Nanobody substitutions against a cyanobacterial TetR regulator

A glutamate on one helix of the target, a TetR family transcriptional regulator from Cyanophyceae, offers hydrogen bonds to both a side chain and the backbone of the starting nanobody. Every structure and binding effect described here is computed, not measured.

Target sequence: MATPLSVDVNSPKAQQILTGVRDVFLDMGYEGASTDKLARAAGVSKGTLYNYFPDKETLFIAFVEGECRKQAALIFKVKDQSADIETVLREIAYNYVKMCPSAFIQGLYRLALAEATRFPALARTFYDSGPDLASRRMVQLLAGAVAKGDLKIDDLDMAAHHFAQLCKADLFEKCLFQVKLSVTPEEIKRIANSAVDVFLRAYRVCR

Starting nanobody: QVQLVESGGGLVQPGRSLRLSCAASGYKFYLYSMAWYRQAPGKQRELVASISLLGYTEYADSVKGRFTISRDNGKNTVYLQMNSLKPEDTAVYYCNVMNSEYWGQGTQVTVSS

A model of the two together, with the target as the first chain:
């Protein structure tokens, strides 16, 4: 009986493979990464590799999803979820802006953009697991703040997009085009605080 | 051509269960995230659950703990197990390739005494 093609994120072997292929994909890209190199880097036979990931495209897209979800989780990792909404938003904004200069994240973003037309499934996975997931998590956070009376928002989806775009101000584009290769914590904080200041002017309940 | 065909809807009493199926064809199903949406009369279509190719799931707060999304890549099928059904779950349920224009025609679920 043929084994289902579904990947279980809790499978230790699937995770071993995804971890092992990371540097091969980052160094060589999709086309340059041979299945022999991928299997060797993962520490498995080619047969075992194909038992978990039926082709290289599936393996690559699963790799991209895993990395995007790790980054989305880091954005929303705050010290105290019960803190006031401004404090929470400033932490999230800092985490968001700090992600901008990450060579790994910038590389994934550029790779996804470059391959989007050729690999529609890659583009949708990157979007679904990165920006869209982050937006949905932000909507949940903002809905809670509205329920508490801290914010007034008519369109939660649009407000979540506003917040994300404010966090991308200035630095994100410079990093994407590689005209800025490193950033200081002070630069990150300036942009993050400005994003929250603008956001709260628009959405904070006046008292 | 991408085709999504939902089945398994029907009329059930509150507290009972239904399992919806969505048979997919015309694309490499196993490479895409899939979603279930629902639309009640006079309301906007809302996301119920989604499942990625790695098996990550997301649920609307209103269905968490009661509904379970799953997929079988060997059968090109995504499922929605709906337990402890309530009258407010009454809607047309749609299968969707997540964040795309590809939708099924929908299957009616009615929860009523």
């Amino acid at each position: 009986m043929a084994t289902p093609l579904s990947v279980d994120v809790n499978s230790p072997k699937a995770q071993q493979i995804l971890t092992g292929v990371r540097d091969v994909f980052l160094d060589m890209g999709y086309e340059g990464a041979s299945t022999d190199k991928l299997a060797r880097a993962a520490g498995v036979s080619k047969g075992t590799l194909y038992n978990y990931f039926p082709d290289k495209e599936t393996l690559f897209i699963a790799f991209v999803e895993g990395e995007c979800r790790k980054q989305a989780a880091l954005i929303f990792k705050v010290k105290d979820q019960s803190a006031d909404i401004e404090t929470v938003l400033r932490e999230i904004a800092y985490n968001y802006v700090k992600m901008c200069p990450s060579a790994f994240i910038q590389g994934l973003y550029r790779l996804a953009l470059a391959e989007a037309t050729r690999f529609p499934a890659l583009a949708r996975t990157f979007y679904d697991s990165g920006p869209d997931l982050a937006s949905r998590r932000m909507v949940q956070l903002l809905a809670g703040a509205v329920a508490k009376g801290d914010l007034k928002i008519d369109d939660l989806d649009m407000a979540a997009h506003h917040f994300a775009q404010l966090c991308k101000a200035d630095l994100f584009e410079k990093c994407l085009f590689q005209v800025k290769l490193s950033v200081t914590p002070e630069e990150i904080k300036r942009i993050a605080n400005s994003a929250v200041d603008v956001f709260l002017r628009a959405y904070r309940v006046c008292r | 051509q991408v085709q999504l065909v939902e089945s398994g809807g029907g009329l059930v009493q509150p507290g009972r269960s239904l399992r919806l199926s969505c048979a997919a064809s015309g694309y490499k199903f196993y490479l895409y995230s899939m979603a279930w949406y629902r639309q009640a009369p006079g309301k906007q279509r809302e996301l119920v659950a989604s499942i990625s190719l790695l098996g990550y799931t997301e649920y609307a707060d209103s269905v968490k703990g009661r509904f379970t999304i799953s997929r079988d890549n060997g059968k090109n099928t995504v499922y929605l197990q709906m337990n402890s059904l309530k009258p407010e779950d009454t809607a047309v349920y749609y299968c969707n390739v997540m964040n795309s224009e590809y939708w099924g025609q929908g299957t009616q679920v009615t929860v009523s005494s």

Numbering runs sequentially along each chain, without an antibody scheme. That glutamate is the target's E65, which faces the binder's CDR2, while CDR3 meets the target's R124, D128 and D132. Each mutant is compared with the parent sequence, the best design up to that point.

1. What does S33K+G55W+M98N, spanning all three CDRs, do? The modelled interaction gets weaker, and the mutant cannot be placed reliably. In the parent, binder S33 and G55 only graze the target, while M98 rests against target D128. Larger residues at 33 and 55 may crowd the interface, but no substitution can be singled out.

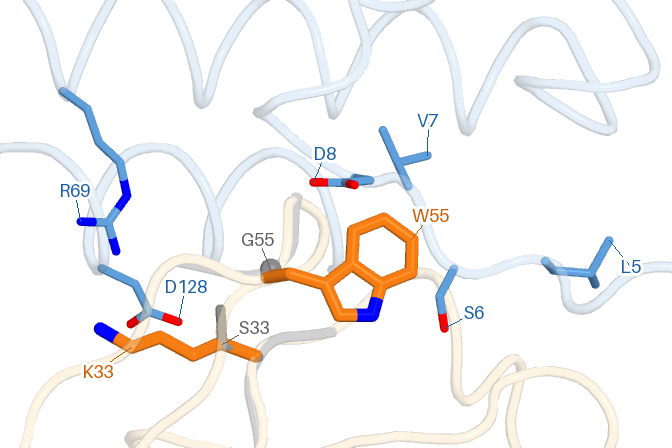
G55W and S33K, overlaid on the parent's pose near target V7, D8 and D128, with old side chains gray, new ones orange and target residues blue. Here and below, any dashes link polar atoms that lie close in one sampled model; the text goes by what most predictions agree on, which may be fewer bonds.

2. How does S33T+L53F+T57A fare in CDR1 and CDR2? The calculation disfavors it and finds no dependable pose. Binder L53 lies against target I61 in the parent, whereas S33 and T57 make little or no contact. That makes the bulkier ring at 53 a plausible suspect.

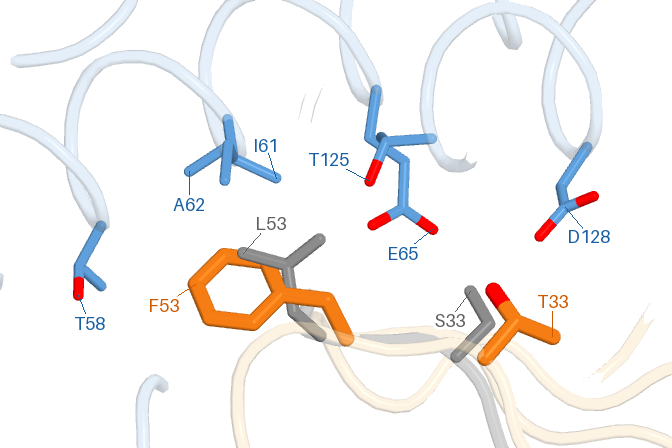
L53F and S33T with target T58, I61, A62 and D128.

3. What follows from N99K in CDR3? The modelled interaction weakens, leaving the pose uncertain. Binder N99 hydrogen-bonds to target D128 and D132, touches Y127 and makes a backbone hydrogen bond to R124. Lysine might seem to suit two aspartates, but it is probably too long to replace the compact amide.

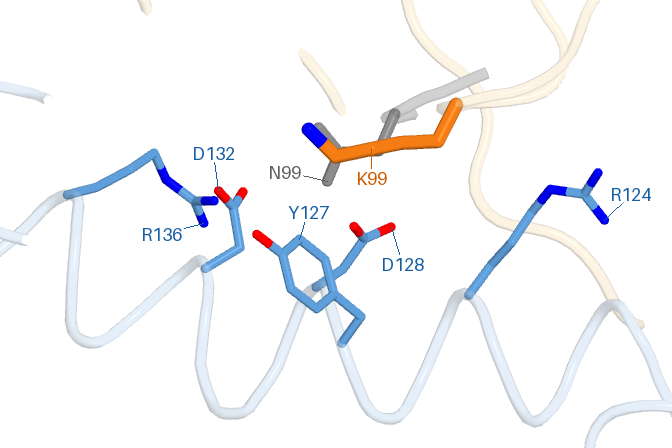
N99K among target R124, Y127, D128 and D132.

4. Does Y30I+Y56D+S100R, again touching each CDR, help? It is disfavored by the calculation, with no trustworthy placement. It removes the binder's Y30, which hydrogen-bonds to target D55, and Y56, which leans on target V9 and R69. Either loss could matter, as could adding arginine near target R124.

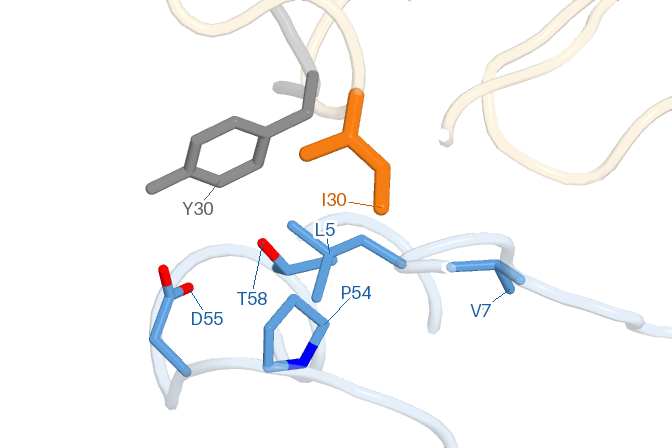
Y30I beside target L5, P54, D55 and T58.

5. What is the effect of E58G in CDR2? The modelled interaction is weaker, and no convincing pose emerges. Binder E58 forms salt bridges with target R69 and R137. Glycine offers no charge and loosens the backbone, so this basic patch seems to want an acidic partner.

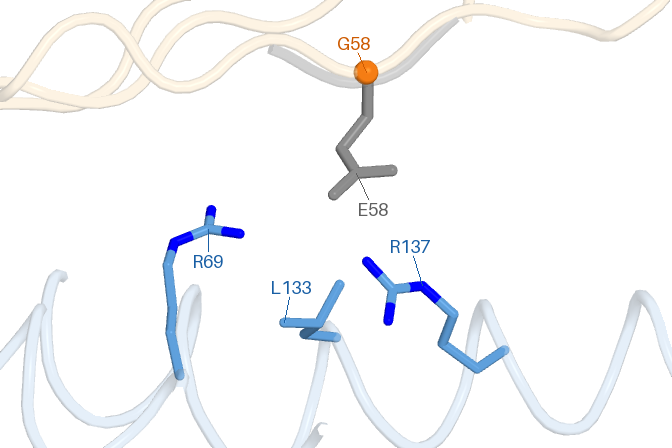
E58G, overlaid on the parent's pose, near target R69, L133 and R137.

6. How is Y30D+L31P+Y32W+S52P, in CDR1 and CDR2, received? The calculation disfavors it and cannot settle on a pose. Binder L31 and Y32 normally meet the target around A121, and S52 hydrogen-bonds to target E65. Prolines could distort both loops, and the new aspartate might repel target D55.

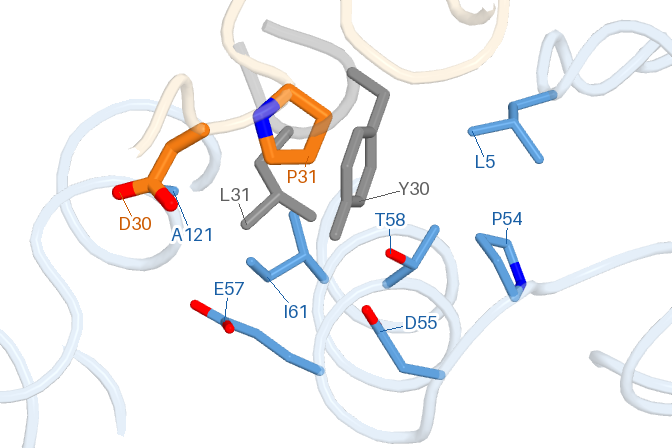
L31P and Y30D, overlaid on the parent's pose, near target D55, E57, T58 and A121.

7. What happens with M98Y in CDR3? The modelled interaction gets stronger, and this mutant becomes the parent sequence. Like methionine, the tyrosine lies against target D128, but it adds hydrogen bonds to D132 and R136 and a backbone one to R124. A ring with a polar tip appears to suit this charged surface, although binder N99 loses touch with target Y127.

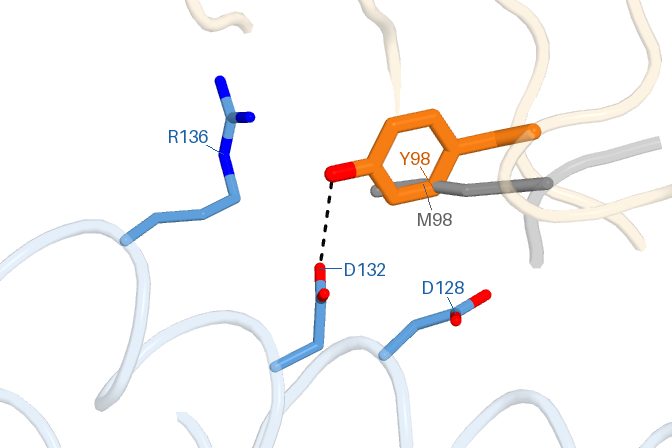
M98Y with target D128, D132 and R136.

8. What about L53F alone, in CDR2? It is strongly disfavored by the calculation, and the pose becomes unreliable. Binder L53 sits against target I61, A62 and E65 in this parent. With these neighbours in the loop, a rigid ring apparently cannot take its place.

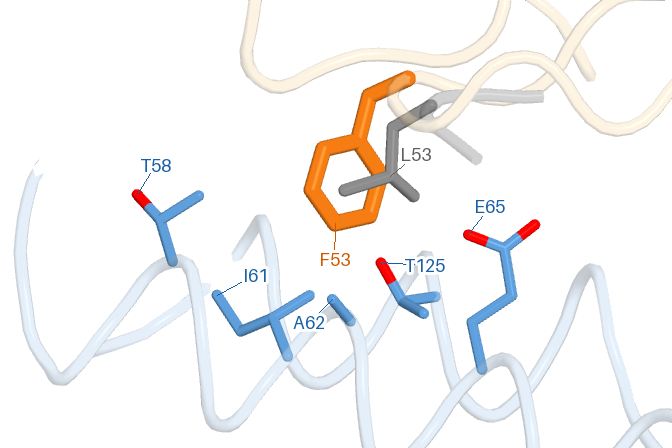
L53F facing target I61, A62 and E65.

9. Where does Y30F+S33T+M34L in CDR1 lead? The calculation favors it, and all three substitutions carry forward. Binder Y30 touches target P54 and T58, whereas F30 reaches P4 and L5 as well as T58, and binder K28 gains a salt bridge to target D55. T33 and L34 make little or no contact, so a better nonpolar fit at 30 is a reasonable, untested explanation.

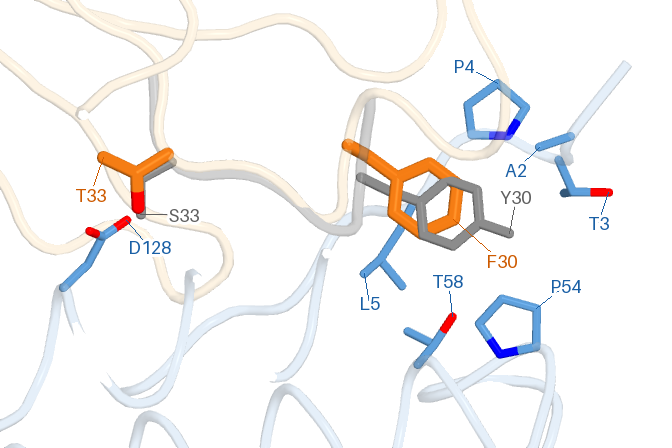
Y30F and S33T with target P4, L5, T58 and D128.

10. How does CDR2 respond to S52I+L54I+Y56N? The modelled interaction becomes much weaker, without a credible pose. Isoleucine cannot reproduce the hydrogen bond from binder S52 to target E65. The mutant also reshapes L54, which nestles against target V9, A62 and E65, and removes the ring beside target R69.

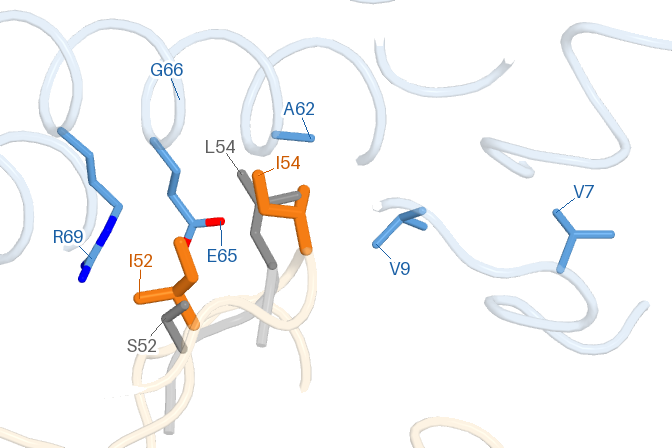
L54I and S52I near target V9, A62, E65 and R69.

11. What comes of F30L+L54R+S100R, one in each CDR? The calculation disfavors it. Binder R54 keeps the leucine's contacts and adds a hydrogen bond to the backbone of target A62, while R100 only brushes target R124. However, L30 scarcely reaches target P4 and L5, and binder N73 loses L5 too. Those losses may outweigh the new bond.

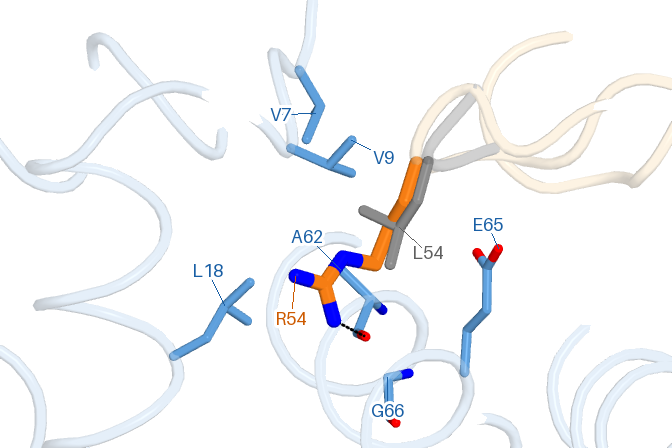
L54R with target V9, A62, E65 and G66.

12. What does L53F+G55L+Y56F+E58D do within CDR2? The modelled interaction strengthens, giving a new parent sequence. Binder L53 touches only target A62 in the preceding parent, but F53 spans L5, V9, T58 and A62. F56 stays against target R69, D58 keeps a salt bridge to R136 while losing R137, and L55 skims the target's N-terminal loop. Since L53F alone is disfavored in mutant 8, its fit probably depends on the accompanying or intervening substitutions.

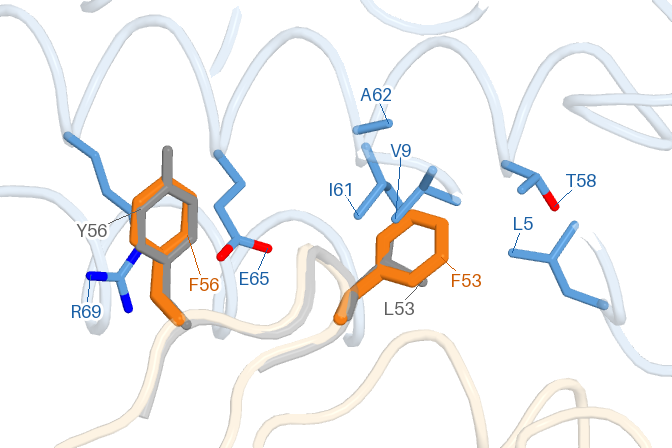
L53F and Y56F with target L5, V9, T58, A62 and R69.

13. What if F53L+L55G+Y98M restores three starting residues? The modelled interaction gets weaker. Binder L53 touches target I61 and A62 but gives up L5, V9 and T58, and G55 makes no lasting contact. M98 rests on target R136 without the tyrosine's hydrogen bonds. Both ring losses plausibly contribute.

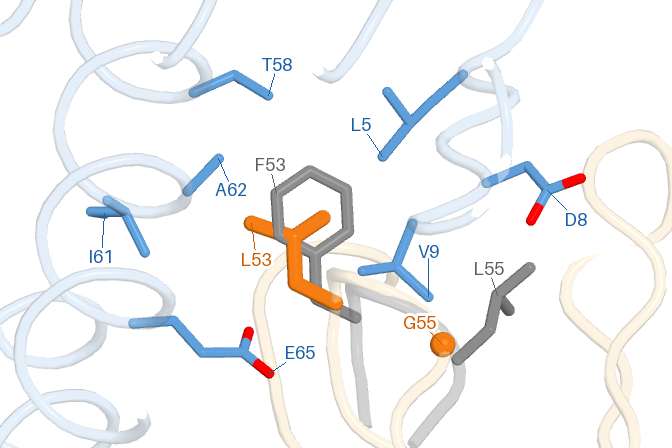
F53L and L55G near target L5, V9, T58 and A62.

14. Does G26A+F29I+T57A, in CDR1 and CDR2, change anything? It is favored by the calculation and becomes the parent sequence. Binder A26 just grazes target A2, while positions 29 and 57 stay clear of the target before and after. The contacts do not explain the gain.

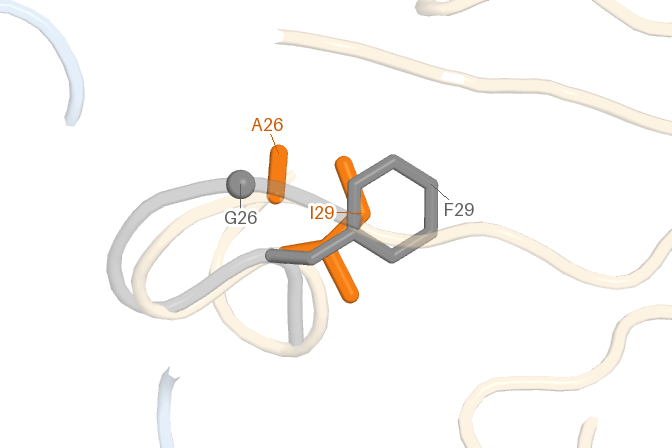
G26A and F29I, with no target residue close enough to be drawn.

15. How does F30V+S52R+F53H perform in the same two loops? The calculation strongly disfavors it and yields no reliable pose. Both binder phenylalanines lie against target L5 and T58, and their replacements are smaller or more polar. Arginine could in principle pair with target E65, but may not fit where serine sits.

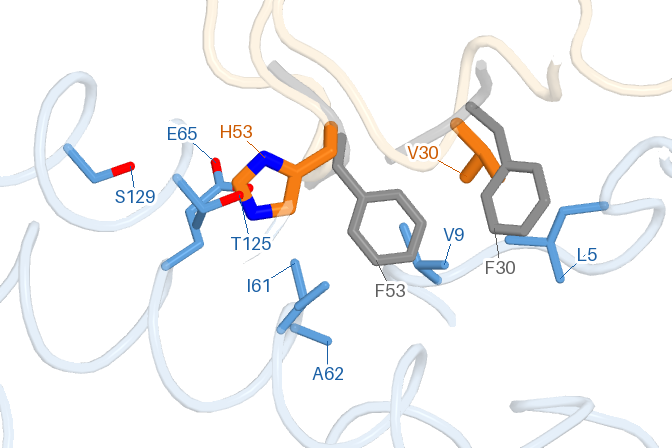
F53H and F30V, overlaid on the parent's pose, near target L5, V9 and A62.

16. What results from A26G+F30Y+Y98M in CDR1 and CDR3? The modelled interaction weakens. Binder Y30 touches target T3, P4 and L5 but leaves T58, and G26 loses its faint contact. M98 keeps the backbone bond to target R124, yet no longer hydrogen-bonds to D132 or R136. This agrees with mutant 7, although Y98M is not isolated here.

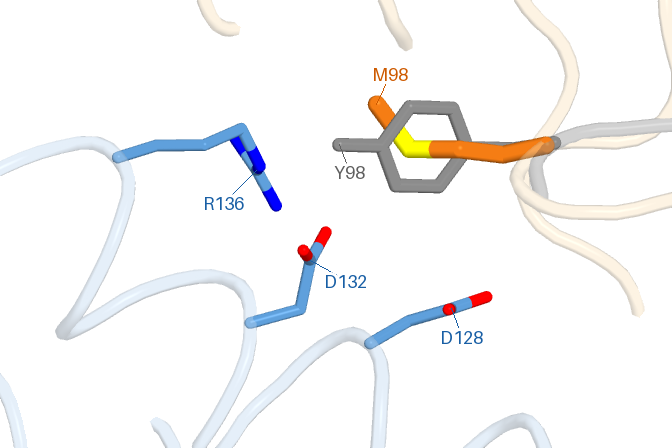
Y98M with target D128, D132 and R136.

17. What is the outcome of F30I+F53M+L55I in CDR1 and CDR2? The modelled interaction is far weaker. Binder I30 retains only target T58, and I55 makes no persistent contact. M53 gains target I61 and a backbone hydrogen bond to E65, but loses L5 and V9. None of the three now reaches the target's N-terminal loop, a likely cause.

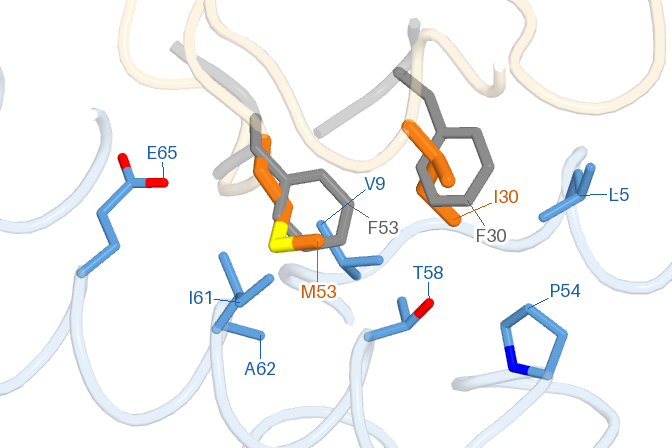
F53M and F30I with target L5, V9, T58 and I61.

18. How does F53N+L55I+F56I+N99D fare in CDR2 and CDR3? It is heavily disfavored by the calculation, with the pose left in doubt. The binder loses the rings that meet target L5, V9 and R69. Aspartate at 99 also puts a negative charge where asparagine hydrogen-bonds to target D128, which could cause repulsion.

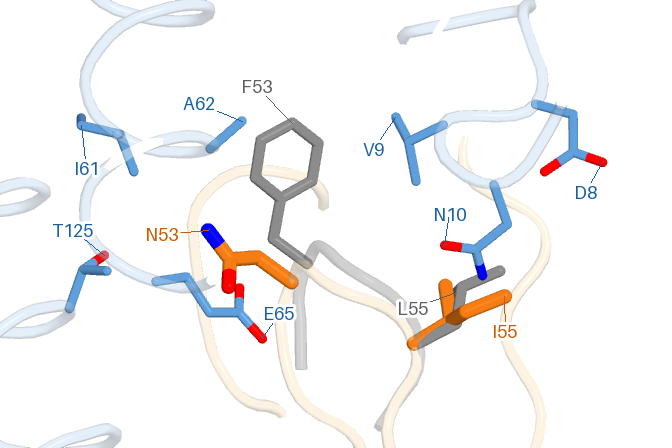
F53N and L55I, overlaid on the parent's pose, near target D8, V9, N10 and A62.

The best design is mutant 14, which accumulates the substitutions of mutants 7, 9, 12 and 14. Its modelled interaction is far stronger than the starting nanobody's, and its interface is predicted with confidence.

Its sequence: QVQLVESGGGLVQPGRSLRLSCAASAYKIFLYTLAWYRQAPGKQRELVASISFLLFADYADSVKGRFTISRDNGKNTVYLQMNSLKPEDTAVYYCNVYNSEYWGQGTQVTVSS

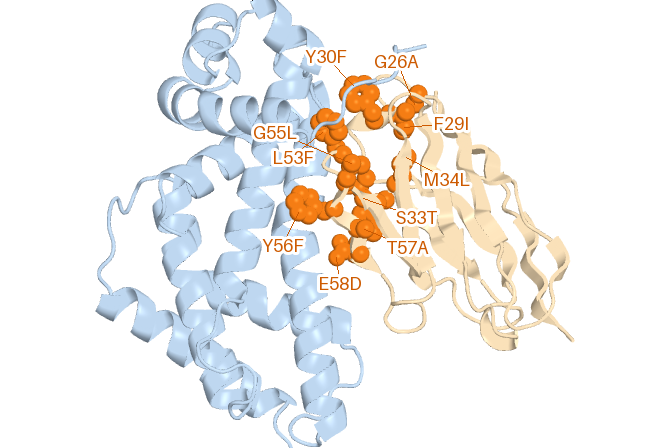
The final complex, with the target pale blue, the binder pale orange and side chains that differ from the start as orange spheres.

The predictions favor a binder that combines nonpolar rings with well-placed polar groups. Phenylalanines at binder positions 30 and 53 share target L5 and T58, though F53 is favored only alongside other substitutions. Binder L31, Y32, L54 and F56 extend the packing, and framework N73 and G74 make backbone hydrogen bonds with target L5. On the polar side, the calculation favors tyrosine at 98 for target D132 and R136, asparagine at 99 for D128, and an acid at 58 for the nearby arginines. It also retains binder S52 for target E65, and K28 for D55 and E57.

The clearest things to avoid are lysine at binder position 99, glycine at 58 and a return to methionine at 98. Replacing S52, or putting aliphatic residues at 30, is also disfavored, though only ever tested in combination.